# Reviewing an antibody Fv against an ORF6C domain

The binder covers a mostly helical face of an ORF6C domain-containing protein from Lysinibacillus. The surface is rich in arginine and tyrosine, with short loops along its edge.

Target sequence: MPVLQQGECRRLRTAIGARIYQLTTIKGAQGPLYKALYSALKERYHVDSYSSIHPKDLQDAIRFVESWKG

Starting Fv: VH: QVQLKESGPGLVAPSQSLSITCTVSGFSLTSNDVHWVRQPPGKGLEWLGVIFIGGNPLYNSALMSRLSINRDNSKSQVFLKLNSLQTDDTAIYYCAREPVDKDVDLDYWGQGTLVTVSA VL: DIQMTQSPASLSASVGETVTITCRASENIRNFLAWYQHKQGKSPQLLVYNANNLAEGVPSRFSGSGSGTQFSLKINSLQPEDFGSYYCQHDDDLLITFGGGTKLEIK

Predicted starting complex, target first:
Amino acid sequence: MPVLQQGECRRLRTAIGARIYQLTTIKGAQGPLYKALYSALKERYHVDSYSSIHPKDLQDAIRFVESWKG
Amino acid sequence: QVQLKESGPGLVAPSQSLSITCTVSGFSLTSNDVHWVRQPPGKGLEWLGVIFIGGNPLYNSALMSRLSINRDNSKSQVFLKLNSLQTDDTAIYYCAREPVDKDVDLDYWGQGTLVTVSA
Amino acid sequence: DIQMTQSPASLSASVGETVTITCRASENIRNFLAWYQHKQGKSPQLLVYNANNLAEGVPSRFSGSGSGTQFSLKINSLQPEDFGSYYCQHDDDLLITFGGGTKLEIK
Repeated sequence: MPVLQQGECRRLRTAIGARIYQLTTIKGAQGPLYKALYSALKERYHVDSYSSIHPKDLQDAIRFVESWKG
Repeated sequence: QVQLKESGPGLVAPSQSLSITCTVSGFSLTSNDVHWVRQPPGKGLEWLGVIFIGGNPLYNSALMSRLSINRDNSKSQVFLKLNSLQTDDTAIYYCAREPVDKDVDLDYWGQGTLVTVSA
Repeated sequence: DIQMTQSPASLSASVGETVTITCRASENIRNFLAWYQHKQGKSPQLLVYNANNLAEGVPSRFSGSGSGTQFSLKINSLQPEDFGSYYCQHDDDLLITFGGGTKLEIK
């Protein structure tokens, strides 16, 4: 089963970080949002780690992250 | 040539704040993430956090209440601030880059700066 | 958070010997594992990325292997410049964790 390459994981990581920062700049609030978004990704793609997302789903994952509400 | 150089205060008293500047050259902060890593005396490497190409930081959860990372792209500088210092914050502090367009990890490191927290 | 357990903590060997250092992750990290060399008074140096790819300029006597939760760094024909500390590092799940380190000393 193909999974994200390291560069693809970095692109998704960058999107995740950017989205959390858009939702809040309060450091105490970022941790819970990070964990919630990470869990949402695992649930959406039925994986145990975001790095196990199929490469065909990378752009969908980035769009999901960019629109994620918290 | 890719270079990173840390500049810090050397000696700081407990309960005060630590500020370290990482000055970079040979690469852009808009295409490379910059990480902070420290090594306490006689101990291993500890990751502190990162500032991503978009300017947003992410922190080690154990330290995030005391830690902030910022940058100034026009000066090619990344800043580390650690508040409420304790003696076990004594360490050599490094900055290191992670390129976003390559499949490598922390490929270039600064020389490190020793910070001693002592009364 | 993912824990990295590195072993041995210290190792004595002679020039010309072959040594192996291991790193275990508490969760599957696929091949997202790097190895660094850190000599006293110097900055850390990337040796291996993605578990088995040598970084630029690293001698071929270094090799990395493993995937999932078990990883090894092998150094063939130790040279005097190879003594120092070695760290594994992962960055899966958006957090970076270093192993506890292995100090490689001259026997």

Nothing here has been tested at the bench: all structures and effects on binding are computed. Numbering runs sequentially along each chain, without an antibody scheme. VH and VL mark binder residues, and each design is compared with its parent, the best design up to that point.

## VH V104→T

The substitution V104→T in CDR-H3 has a neutral predicted effect. Both residues hydrogen-bond to target R10 through their backbone, which probably explains why the added hydroxyl matters little. The parent stays.

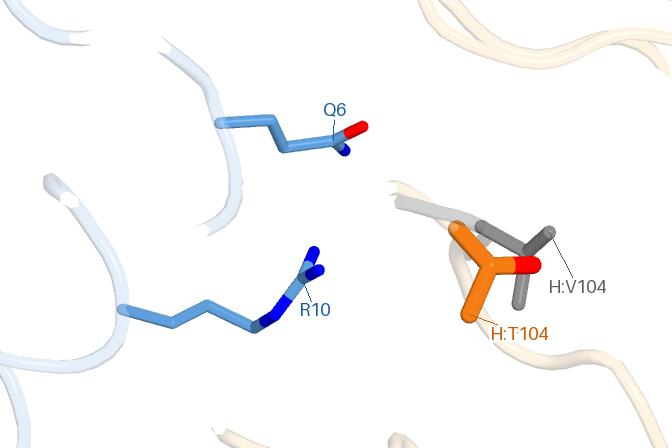
VH V104→T beside target Q6 and R10, with the old side chain gray, the new one orange and target residues blue. Throughout, dashed lines are the polar contacts of just the one model drawn; the text goes by what most predictions agree on, which may be fewer bonds.

## VL R30→T and L94→D

With R30→T in CDR-L1 and L94→D in CDR-L3, the design ranks worse and is dropped. In the parent, VL R30 rests on target V3 and hydrogen-bonds to the backbone of target L4 and S51, while VL L94 lies against target R13 and Y34. The variant has no reliable pose. Either threonine's shorter reach or the loss of a hydrophobic side chain could be responsible.

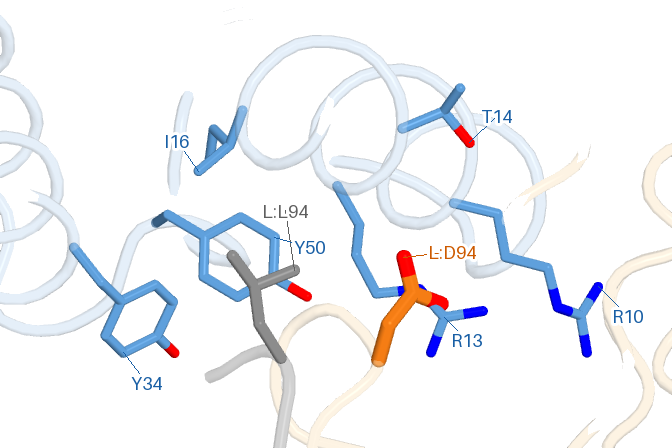
VL L94→D laid onto the parent's pose, near target R13, I16 and Y34.

## VH Y59→K

Y59→K in CDR-H2 comes out behind in the prediction and is not kept. The tyrosine lies against target K27, and with lysine the binder's placement becomes uncertain. Trading an aromatic surface for a positive charge beside another lysine is plausibly unfavorable.

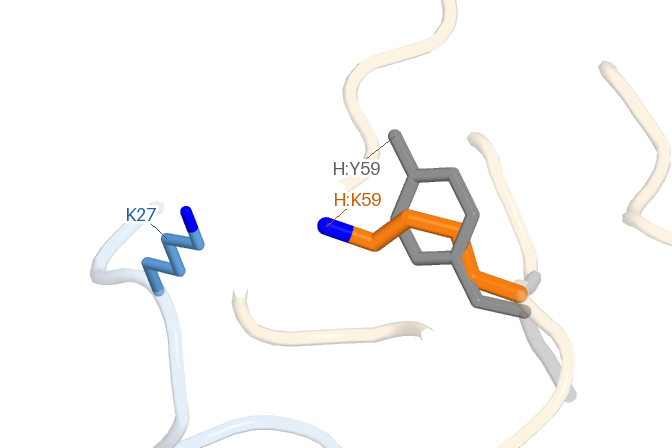
VH Y59→K beside target K27.

## VH V104→A and VL N50→K

Combining V104→A in CDR-H3 with N50→K in CDR-L2 leaves the ranking level, so the parent stands. Alanine keeps the backbone bond to target R10. Lysine only grazes target Q6, giving up asparagine's hydrogen bond, while the backbone of VH framework residue M64 gains one to target K27. These changes may offset each other.

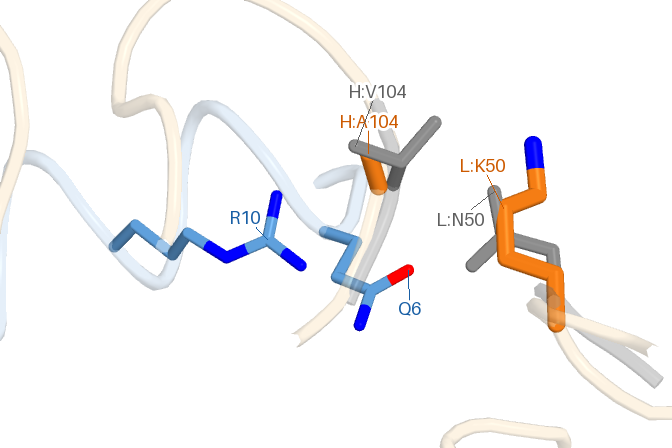
VL N50→K and VH V104→A with target Q6 and R10.

## VH F52→Q

The predicted effect of F52→Q in CDR-H2 is positive, and this design becomes the parent. Phenylalanine just brushes target G17, whereas glutamine brushes target R13, T14 and G17. A flexible polar side chain may suit this partly polar spot, but such light contacts do not establish the reason.

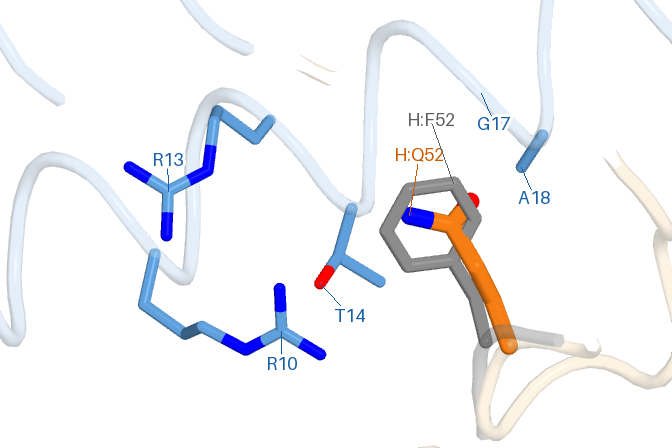
VH F52→Q near target R13, T14 and G17.

## VH Q52→S and P57→E

The CDR-H2 pair Q52→S and P57→E ranks far worse and is discarded. No dependable pose remains to show the new contacts. Serine shortens the reach at VH 52, and glutamate replaces a proline that sits against target Y21 and may also stiffen the loop.

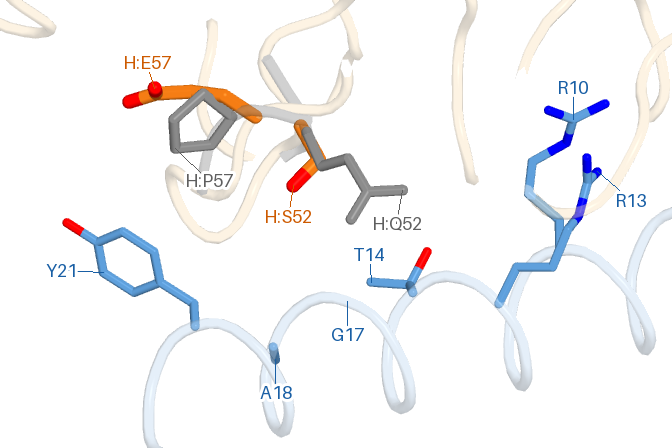
VH Q52→S and P57→E with target R13, T14, G17 and Y21.

## VH Q52→T and P57→I

Putting Q52→T and P57→I at the same positions also gives a strongly negative predicted effect, and the parent is retained. The pose is again uncertain. Isoleucine keeps a hydrophobic group available for target Y21, so proline's shape may matter, though the shorter residue at VH 52 could equally be the cause.

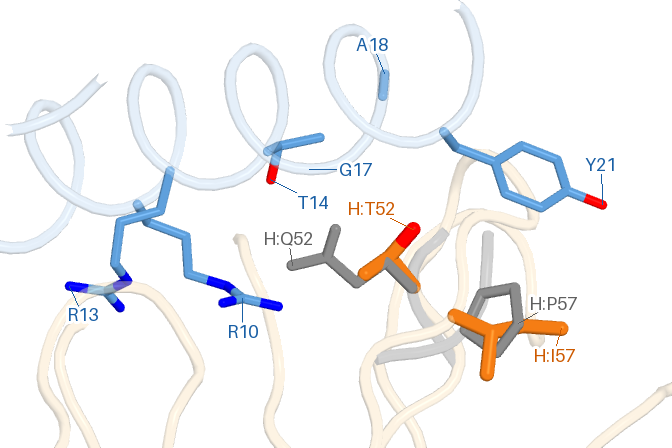
VH Q52→T and P57→I laid onto the parent's pose, near target R13, T14, G17 and Y21.

## VL D92→E

D92→E in CDR-L3 makes no real difference to the prediction and is not adopted here. Aspartate's backbone hydrogen-bonds to target Y50. The longer glutamate keeps that bond, adds a backbone bond to target R13, hydrogen-bonds to target S49 and S51, and lies along Y50 and S51. The extra contacts bring no evident benefit.

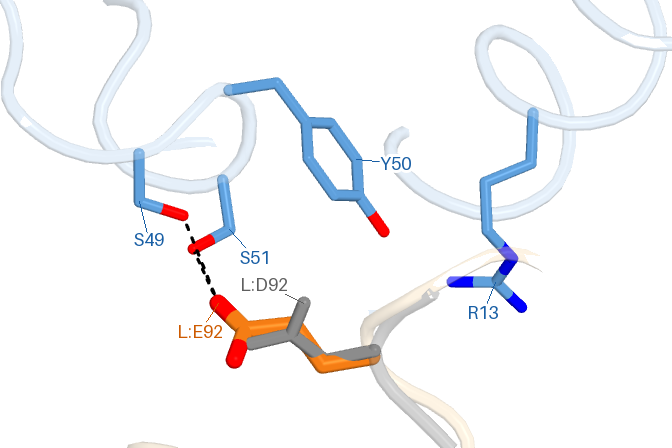
VL D92→E with target R13, S49, Y50 and S51.

## VL R30→T and L94→T

A design carrying R30→T and L94→T is expected to be a much weaker binder and is set aside. Its placement is unresolved. Small, polar threonine probably cannot replace both arginine's bonds to the target backbone and leucine's fit against target R13, Y34 and Y38, but the two effects cannot be separated.

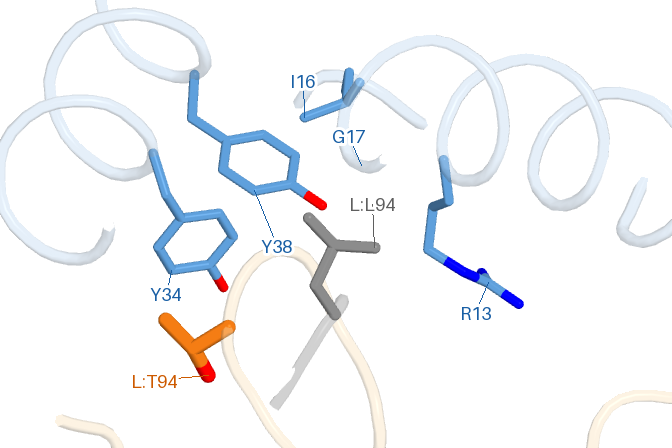
VL L94→T laid onto the parent's pose, near target R13, Y34 and Y38.

## VH P57→L and VL R30→K

Together, P57→L in CDR-H2 and R30→K in CDR-L1 fall far behind in the prediction, leaving the parent in place. This variant also lacks a trustworthy pose. Lysine preserves the charge but not the branched guanidinium group suited to bridging target L4 and S51. Leucine lacks the ring that meets target Y21. Either loss could matter.

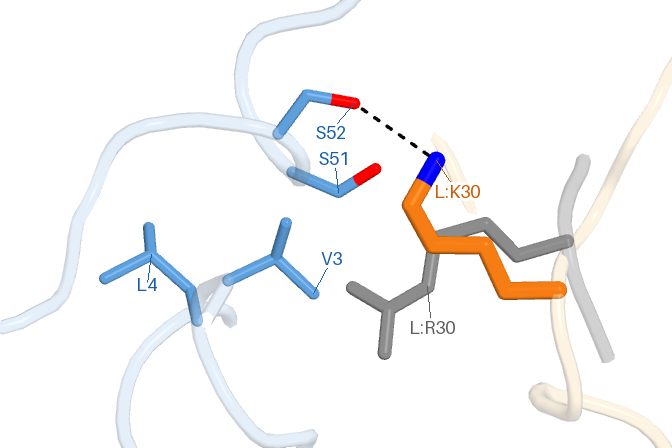
VL R30→K beside target V3, L4 and S51.

## VH K102→E and D103→S

With K102→E and D103→S in CDR-H3, the design ranks far better and takes over as parent. VH K102, though bonded to target R10 in the starting design, has no lasting contact in the immediate parent. Glutamate makes a backbone hydrogen bond to R10. Serine gives up aspartate's bond to the backbone of target G7 and only skims target Q6 and R10.

Elsewhere, the backbone of VH P99 gains a bond to target R10, and VL D92 gains one to target Y50. Removing a positive charge near the target's arginines may help the loop settle, but neither substitution is tested alone.

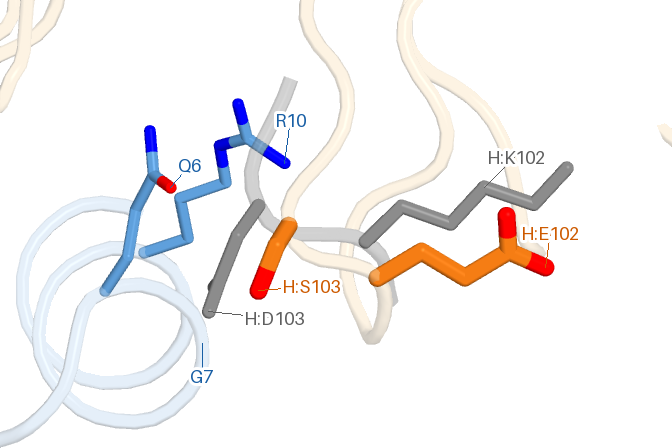
VH K102→E and D103→S with target Q6, G7 and R10.

## VL L94→I

L94→I in CDR-L3 has a negative predicted effect, so leucine stays. Leucine touches target R13, I16, Y34 and Y38, while isoleucine keeps only the tyrosines. Since the two are equal in size and similarly hydrophobic, this site appears sensitive to where the side chain branches.

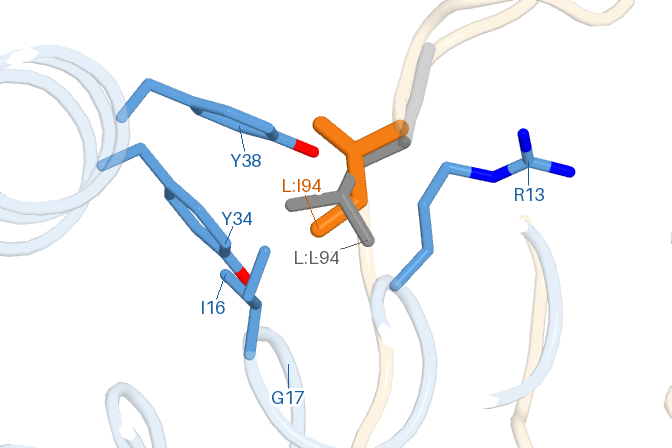
VL L94→I among target R13, I16, Y34 and Y38.

## VH G54→L and VL D92→E

Pairing G54→L in CDR-H2 with D92→E in CDR-L3 comes out ahead in the prediction, and both are carried forward. Where glycine makes no consistent contact, leucine covers target T14 and A18, small residues that leave room on the helix. Nearby, VH N56 now rests on target G17 and A18. VL E92 hydrogen-bonds to target S49 and S51 and holds Y50 through its backbone.

Because D92→E alone is neutral on an earlier parent, leucine is the likelier source of the gain, although it is not isolated.

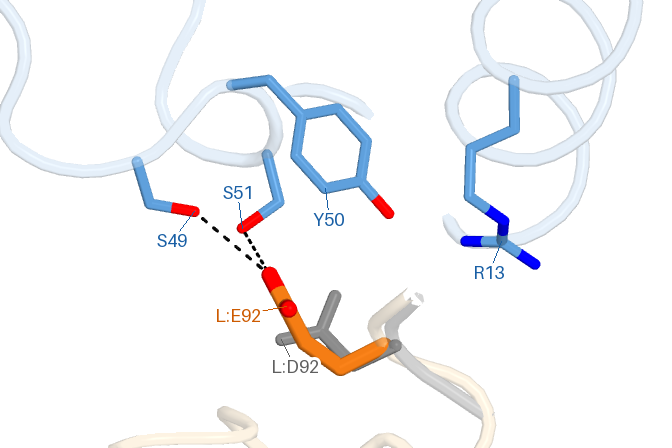
VL D92→E beside target R13, S49, Y50 and S51.

## VH E98→R

E98→R in CDR-H3 ranks level with the parent and is not taken up. Arginine still lies against target R10, but replaces a salt bridge with a like charge near target R10 and R13. VH S103 gains contacts with target Q6 and R10, while VL D93 loses its backbone bond to target R13. The contacts do not clearly explain this tolerance.

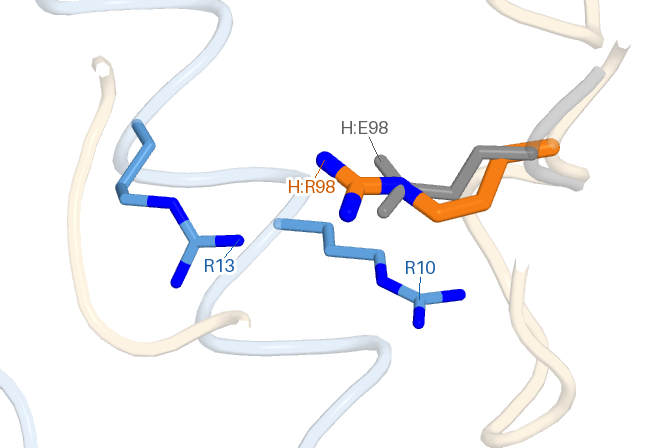
VH E98→R near target R10 and R13.

## VH Q52→N and VL F32→T

The prediction for Q52→N in CDR-H2 with F32→T in CDR-L1 is sharply negative, and the design is dropped. The binder shifts to a different pose, where asparagine grazes target G17 and Y34 instead of R13, T14 and G17. Phenylalanine covers target Q6 and C9, but threonine makes no sustained contact. Losing the ring may unseat the binder, though the shorter amide could contribute.

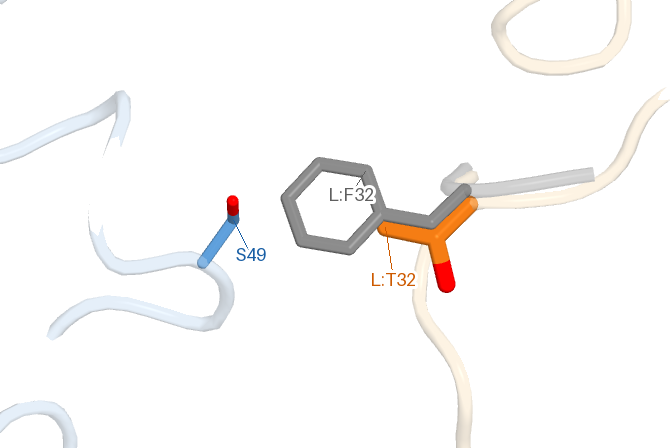
VL F32→T with target S49, the parent laid onto the new pose.

## VH I53→V and VL E92→I

I53→V in CDR-H2 plus E92→I in CDR-L3 is effectively a tie in the prediction, so the parent remains. Valine only just reaches target T14, which the original isoleucine lies against, and VH N56 loses some contact with target G17. VL I92 gives up the bonds to target S49 and S51 but has backbone bonds to target R13 and Y50. The backbone at VL 92 may matter more than its side chain.

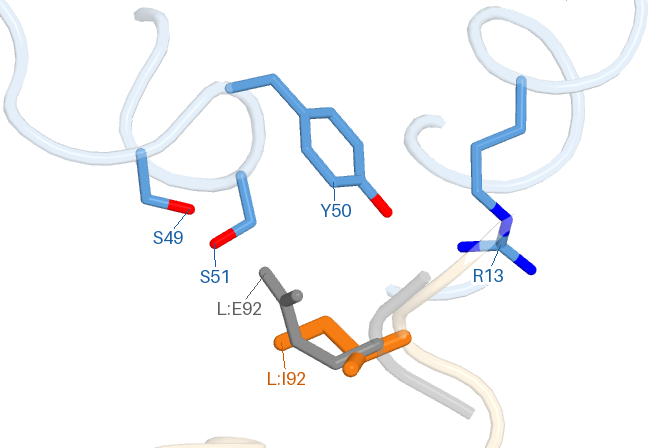
VL E92→I with target R13, S49, Y50 and S51.

## VH E98→R and VL D93→S

Combining E98→R in CDR-H3 with D93→S in CDR-L3 leaves the predicted standing unchanged, and neither is kept. Arginine again trades the salt bridge for like charges near target R10 and R13. Serine loses aspartate's bond to target Y38 and its backbone bond to target R13, which it now only brushes. VH N56 loses its bond to target G17, and VL L94 its packing against target Y38. Why these losses cost so little is unclear.

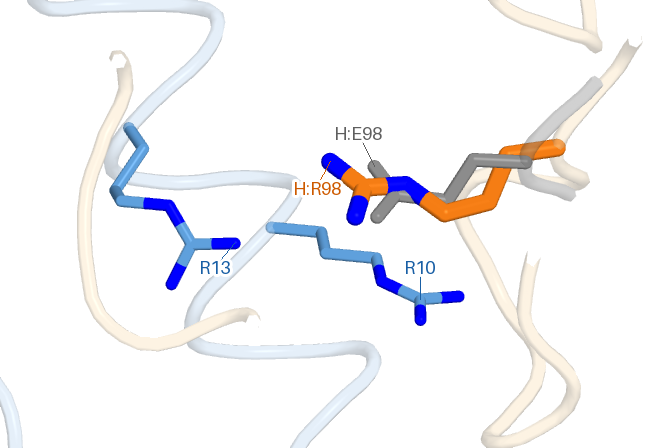
VH E98→R beside target R10 and R13.

## The best design and what the target favors

The best design carries VH F52→Q, G54→L, K102→E and D103→S, with VL D92→E. It is expected to be a much stronger binder than the start, and its interface is modelled with confidence.

Final Fv: VH: QVQLKESGPGLVAPSQSLSITCTVSGFSLTSNDVHWVRQPPGKGLEWLGVIQILGNPLYNSALMSRLSINRDNSKSQVFLKLNSLQTDDTAIYYCAREPVDESVDLDYWGQGTLVTVSA VL: DIQMTQSPASLSASVGETVTITCRASENIRNFLAWYQHKQGKSPQLLVYNANNLAEGVPSRFSGSGSGTQFSLKINSLQPEDFGSYYCQHDEDLLITFGGGTKLEIK

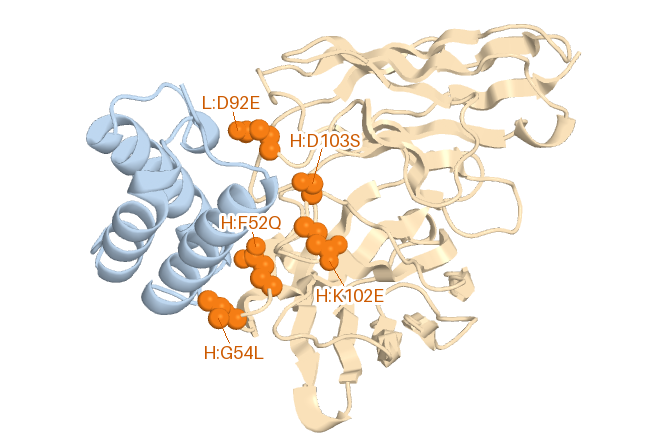
The final complex, with the target pale blue, the binder pale orange and side chains that differ from the start shown as orange spheres.

The predictions favor an acidic CDR-H3 and CDR-L3 facing the target's arginines. VH E98, VH D105 and VL D91 form salt bridges with target R10, which also bonds to the backbone of VH P99, E102 and V104. VH D101 pairs with target R11, and VL D91 with target R13. The largest gain comes with glutamate at VH 102 and serine at VH 103 together.

Around this charged center, the predictions favor shape-matched packing: leucine at VL 94 against target Y34 and Y38, tyrosine at VH 59 against target K27, and probably leucine at VH 54 over target T14 and A18. Glutamine is the best residue tried at VH 52. VL R30, VL F32 and VH P57 are worth preserving, although each is changed only in pairs.

VH 98, VH 104 and VL 92 tolerate the substitutions tried, without gain on their own. The predictions argue against lysine at VH 59, isoleucine at VL 94 and, less certainly, shorter side chains at VH 52 or small polar residues at VL 30, 32 and 94.